# Mutating a minibinder against a TRZ/ATZ family protein

The target is a TRZ/ATZ family protein from a Clostridiales bacterium.

Target sequence: MNFSLSKLDTWKYQIKAGDRITLTGTVYTARDAAHLKLCALLDQGEPLPFDLQGTVIYYAGPAGTPPGKIIGSCGPTTSARMSAFVPRFLSLGIGGIIGKGEFPNQVKQAFFQAQVPYFSAVGGAGARIADSIKTLEVVAFPALGCESVKKLYVEKMPVFVAYDLQGNDIYACAKSSL

Starting binder: QSLRERLRELLPLAEEAVKNGDADRFHEVLKEAINVMPDIIFEEGLPSKYIKPYKSPREFIKSMRELLAQ

All structures and binding changes here are computed by a model that evaluates predicted interfaces; none is measured.

## 1. D22Y

Binder D22 sits in a loop and only grazes target L178. The mutant scores level with the parent, which stays in place. Y22 finds no lasting partner, suggesting that this position contributes little to the interface.

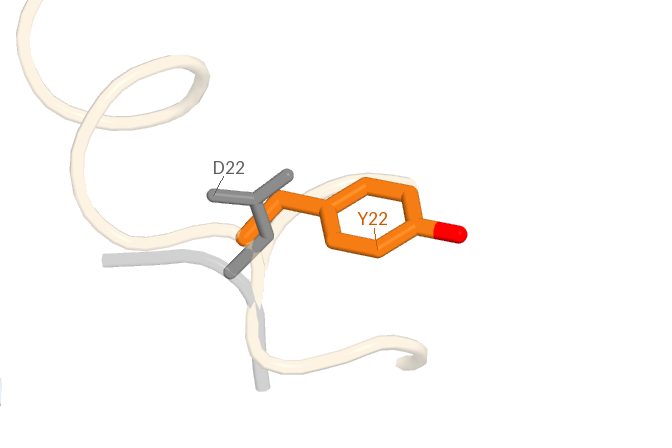
D22Y, with no target residue near enough to draw; close-ups show the old side chain in gray, the new one in orange and target residues in blue. Here and below, any dashes link polar atoms that lie close in one sampled model; the discussion ignores those that don't recur across predictions.

## 2. F26I

F26, in binder helix 2, rests against target A174. Isoleucine is predicted to be harmful and is dropped. The mutant cannot be placed reliably on the target, so contacts offer no explanation. A shorter, branched side chain may fail to fill the ring's space.

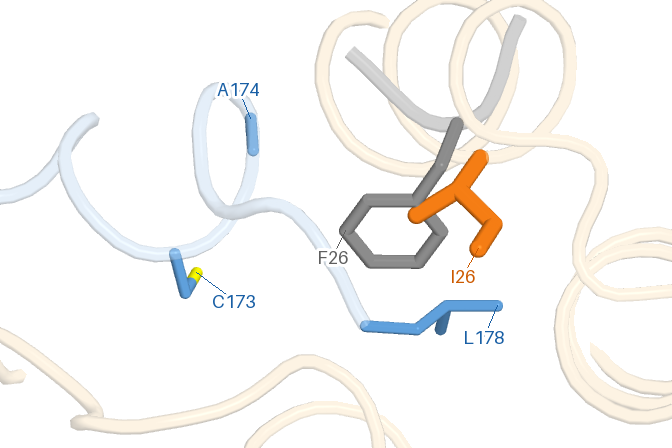
F26I with target C173, A174 and L178.

## 3. N35D

Further along helix 2, binder N35 lies against target K100. The mutation brings a predicted gain and joins the parent. D35 keeps that contact, hydrogen-bonds to K100 through its own backbone and adds a hydrogen bond to target Y171. A carboxylate probably suits this spot between a positive lysine and a tyrosine hydroxyl.

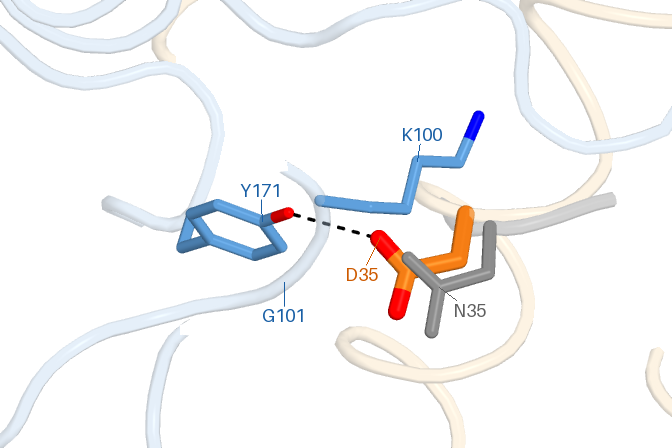
N35D with target K100, G101 and Y171.

## 4. F26Y/E43Y

In the parent's helix 2, F26 now touches target C173, and E43 forms a salt bridge with target R128. The mutant scores below the parent and is set aside. Both tyrosines keep those neighbors, but the salt bridge disappears, as do binder D35's hydrogen bonds. Lost charge pairing is a plausible cause, though neither mutation is tested alone.

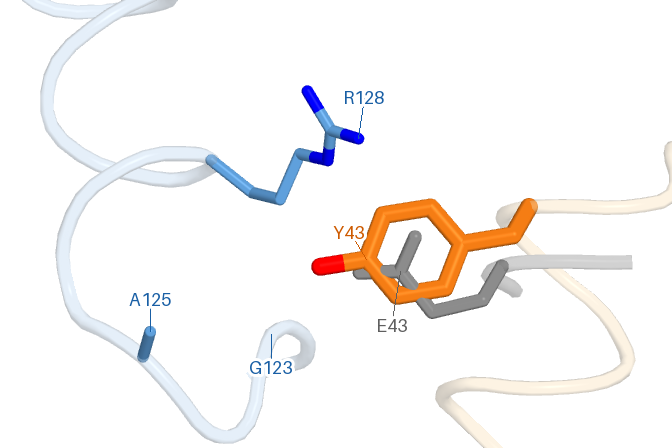
E43Y with target G123, A125 and R128.

## 5. L46M

Binder loop residue L46 hydrogen-bonds to target R20 through its backbone. Methionine is predicted to be harmless but no improvement, so leucine stays. M46 only brushes R20, which suggests that the original hydrogen bond is not decisive.

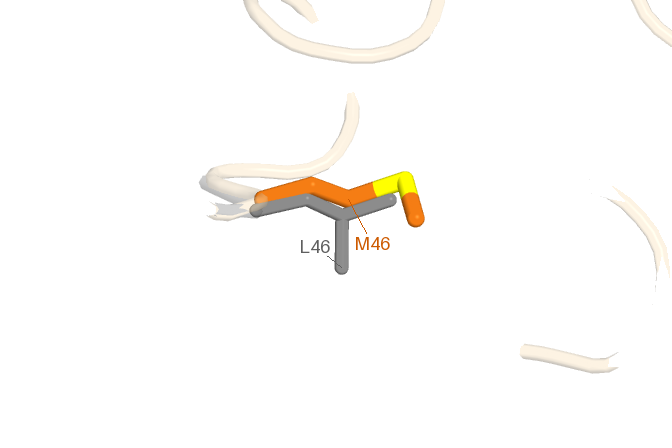
L46M, with no target residue near enough to draw.

## 6. P38I

P38, within binder helix 2, contacts target F160. This mutant scores above the parent and replaces it. I38 reaches target V122 as well as F160. The larger nonpolar side chain likely fills this hydrophobic patch better, and removing proline may also steady the helix.

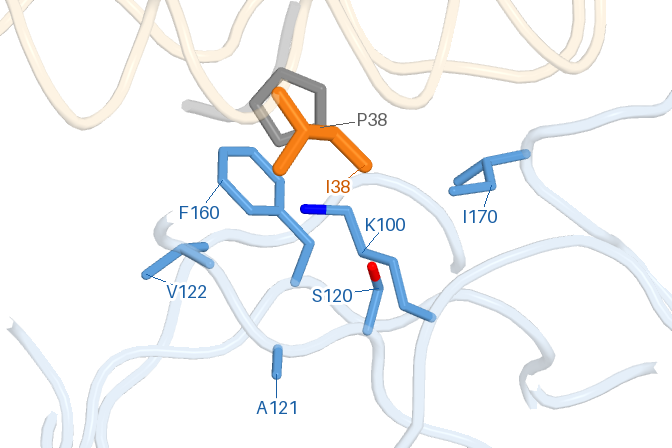
P38I with target K100, S120, A121, V122, F160 and I170.

## 7. D24S/D39G

On binder helix 2, D24 has no stable target contact, while D39 forms a salt bridge with target K100 and a hydrogen bond to the backbone of target G123. The result is a predicted loss, and neither mutation is kept. S24 remains unengaged, and G39 merely skims target V122 and G124. Removing the D39 carboxylate is the likelier cause, although the two effects are not separated.

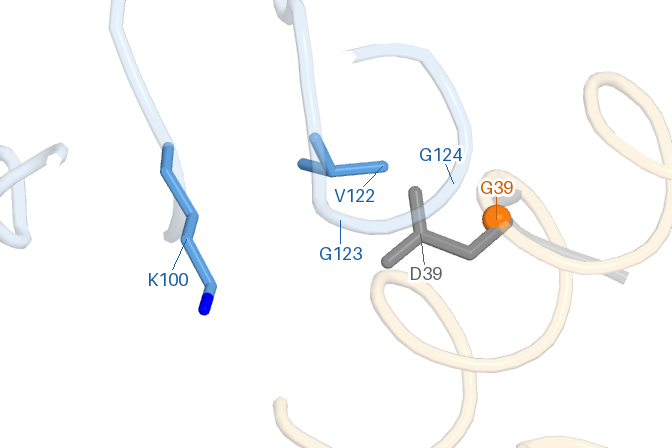
D39G with target K100, V122, G123 and G124.

## 8. L30Y/D35Q

Binder L30, in helix 2, lies against target Y171 and C173; binder D35 touches target K100 and hydrogen-bonds to Y171. The mutant scores far below the parent and is discarded. Y30 adds a hydrogen bond to the backbone of target I170, and Q35 retains the one to Y171, but binder H27, K31 and I34 each lose packing. The bulky ring may displace the helix, and the missing charge at 35 may add to the cost.

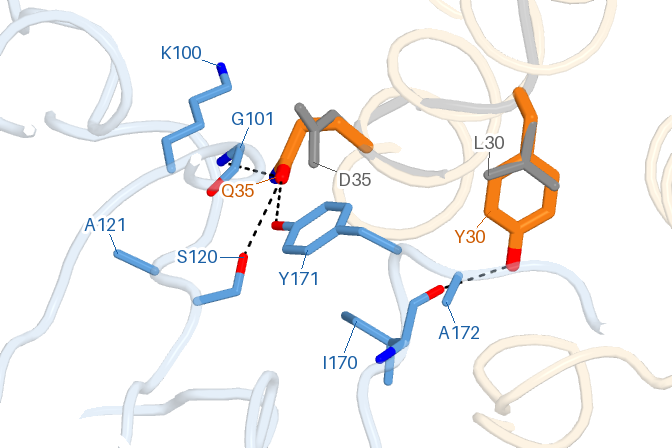
L30Y/D35Q with target residues including K100, I170, Y171 and A172.

## 9. K31W/F42V

In binder helix 2, K31 leans on target Y171, and F42 covers target V122 and P158. A large predicted loss leaves the parent unchanged. No dependable bound structure emerges to explain it. Tryptophan could crowd its site, or valine could leave a gap where the ring sat.

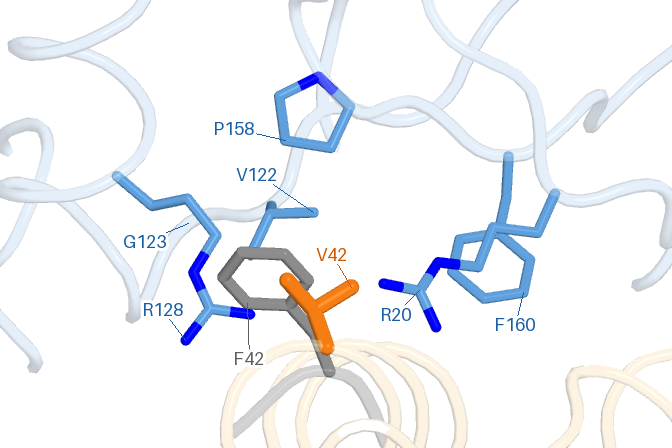
F42V with target R20, V122, G123, R128, P158 and F160.

## 10. K31Q/D35A

Binder K31 and D35 both contact target Y171, with D35 supplying a hydrogen bond and also touching target K100. The pair is predicted to be harmful and is not retained. Q31 settles against target E102, A35 has no steady partner, and binder D39 loses its salt bridge to K100. Alanine probably weakens this polar network, though glutamine may contribute.

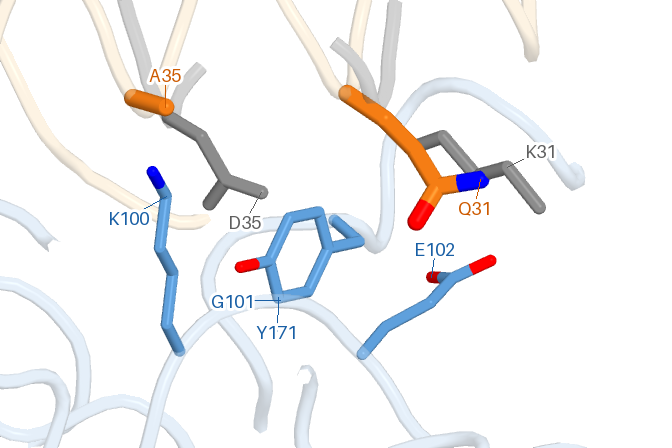
K31Q/D35A with target K100, G101, E102 and Y171.

## 11. D39F/E43Y

These acidic residues of binder helix 2 form salt bridges with target K100 and R128, respectively. The mutant scores far below the parent, so both acids stay. F39 lies along target V122, G123 and G124, while Y43 hardly reaches R128. Aromatic packing apparently cannot make up for the lost charge pairs.

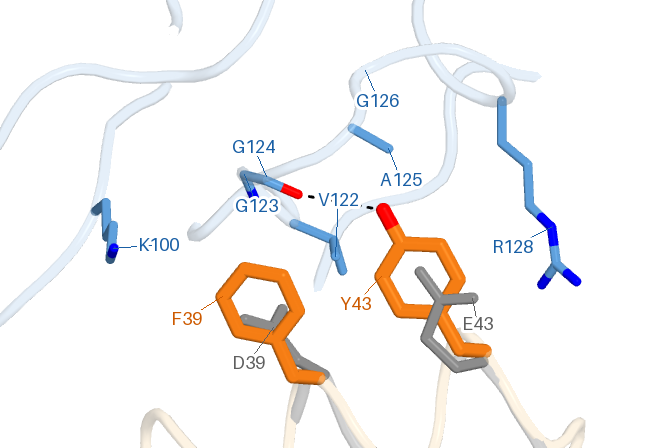
D39F/E43Y with target residues including K100, V122, G123, G124 and R128.

## 12. I38H

Binder I38 occupies the patch formed by target V122 and F160. Histidine brings a large predicted loss and is rejected. H38 keeps both contacts and adds a hydrogen bond to target S120, but binder K31 and D35 no longer pack against target Y171. Burying a polar ring here likely costs more than the hydrogen bond returns.

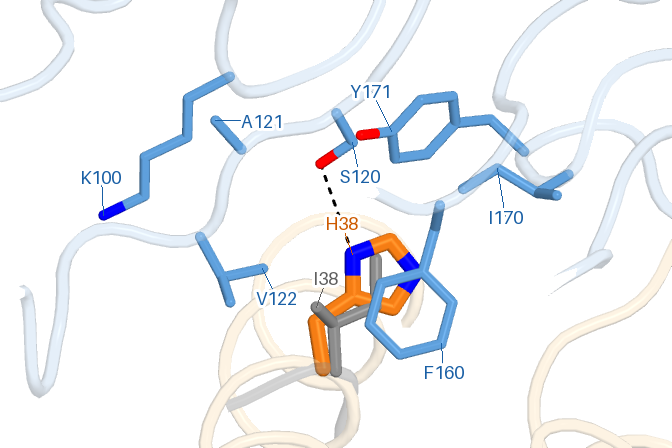
I38H with target residues including S120, V122, F160 and Y171.

## 13. G21K/K31S

Binder loop residue G21 has no regular target partner, and binder K31 rests on target Y171. Together the mutations are predicted to be helpful, and both enter the parent. K21 touches target L178, S31 hydrogen-bonds to target E102, and binder D35 regains its backbone hydrogen bond to target K100. A small hydrogen-bond donor may fit position 31 better than a long side chain, but either mutation could account for the gain.

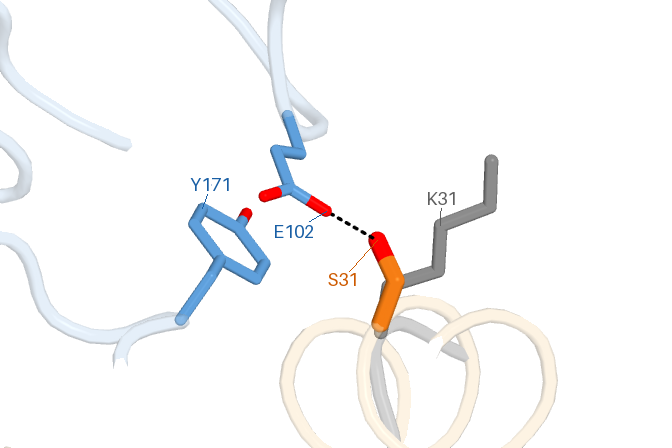
K31S with target E102 and Y171.

## 14. D35N/K55M

Binder D35 hydrogen-bonds to target K100 and Y171, while K55, in a binder loop, grazes target A174. Scoring below the parent, this mutant goes no further. N35 keeps the bond to Y171 but loses the one to K100, and M55 forms a backbone-to-backbone hydrogen bond with A174 as binder Y54 gives one up. Given the isolated N35D result, losing the negative charge is the likelier cause.

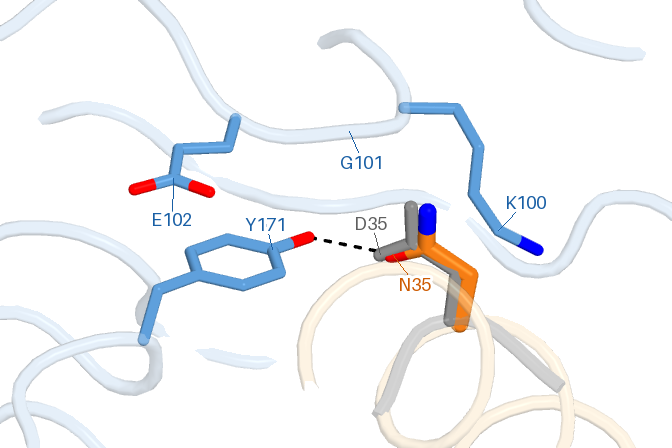
D35N with target K100, G101, E102 and Y171.

## 15. G45E/I51D

In the binder loop after helix 2, G45 makes no persistent target contact, and I51 nestles against target F160 and I170. The outcome is a predicted loss, and the parent stands. E45 scarcely meets target R128, D51 disengages, and binder S48 loses contact with target R20 and F160. A charge at 51 probably suits this nonpolar surface poorly, though replacing glycine may also strain the loop.

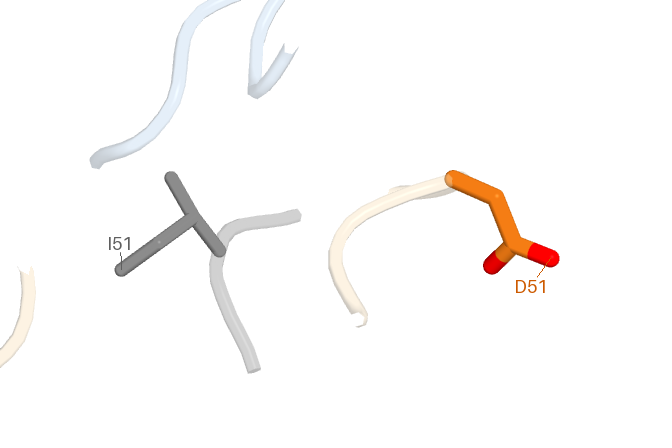
I51D, with the old binder overlaid on the new pose and no target residue near enough to draw.

## 16. I34M/F42Y

On binder helix 2, I34 touches target I170 and Y171. Binder F42 now contacts target V122, R128, P158, V159 and F160, with a backbone hydrogen bond to R128. The mutant scores above the parent, and both mutations are kept. M34 has the same partners as isoleucine, while Y42 retains only the packing against V122, R128 and P158. The contacts do not explain the gain, and neither mutation can be credited alone.

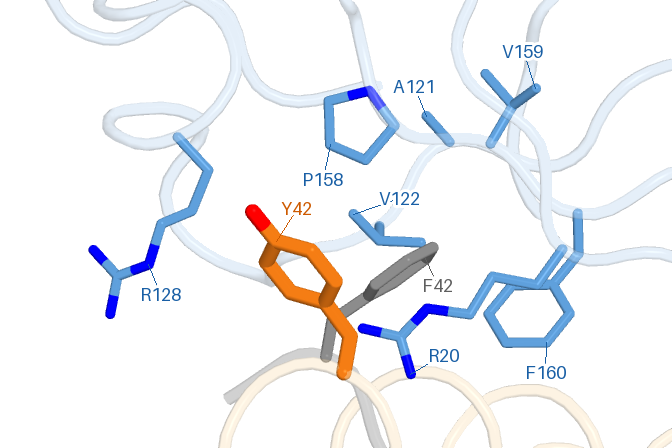
F42Y with target R20, A121, V122, R128, P158, V159 and F160.

## What this target wants from a binder

The best design is mutant 16, carrying G21K/K31S/I34M/N35D/P38I/F42Y. It scores far above the starting binder, and its interface is predicted with confidence.

Final binder: QSLRERLRELLPLAEEAVKNKDADRFHEVLSEAMDVMIDIIYEEGLPSKYIKPYKSPREFIKSMRELLAQ

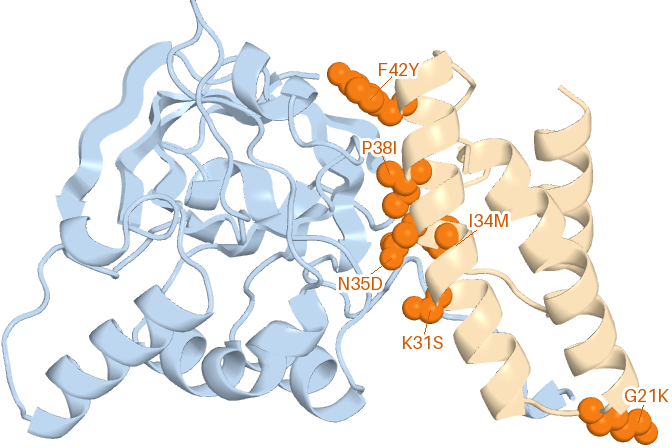
The final complex, with the target in pale blue, the binder in pale orange and side chains that differ from the start as orange spheres.

The predictions favor an interface carried by binder helix 2 and the following loop. At its hydrophobic center, binder position 38 prefers a nonpolar side chain against target V122 and F160, with isoleucine ahead of both proline and histidine. Paired mutations also suggest an aromatic ring at 42 over target V122 and P158, and nonpolar residues at 30, 34 and 51 along target F160, I170, Y171 and C173. Phenylalanine is favored over isoleucine at 26.

Around this center, the predictions favor acidic binder residues: D35 beside target K100 and Y171, D39 paired with target K100, and E43 paired with target R128. Only D35 is supported by an isolated mutation. Binder H27 and S31 supply hydrogen bonds to target E102, while the binder backbone at 46 and 54 engages target R20 and A172.

The predictions argue against a polar ring at 38 and against neutralizing the acidic positions. With less certainty, since the mutations come in pairs, they also disfavor bulky aromatics at 30 or 31, a small side chain at 42 and a negative charge at 51. An added hydrogen bond does not ensure a predicted gain when the side chain otherwise suits its site poorly.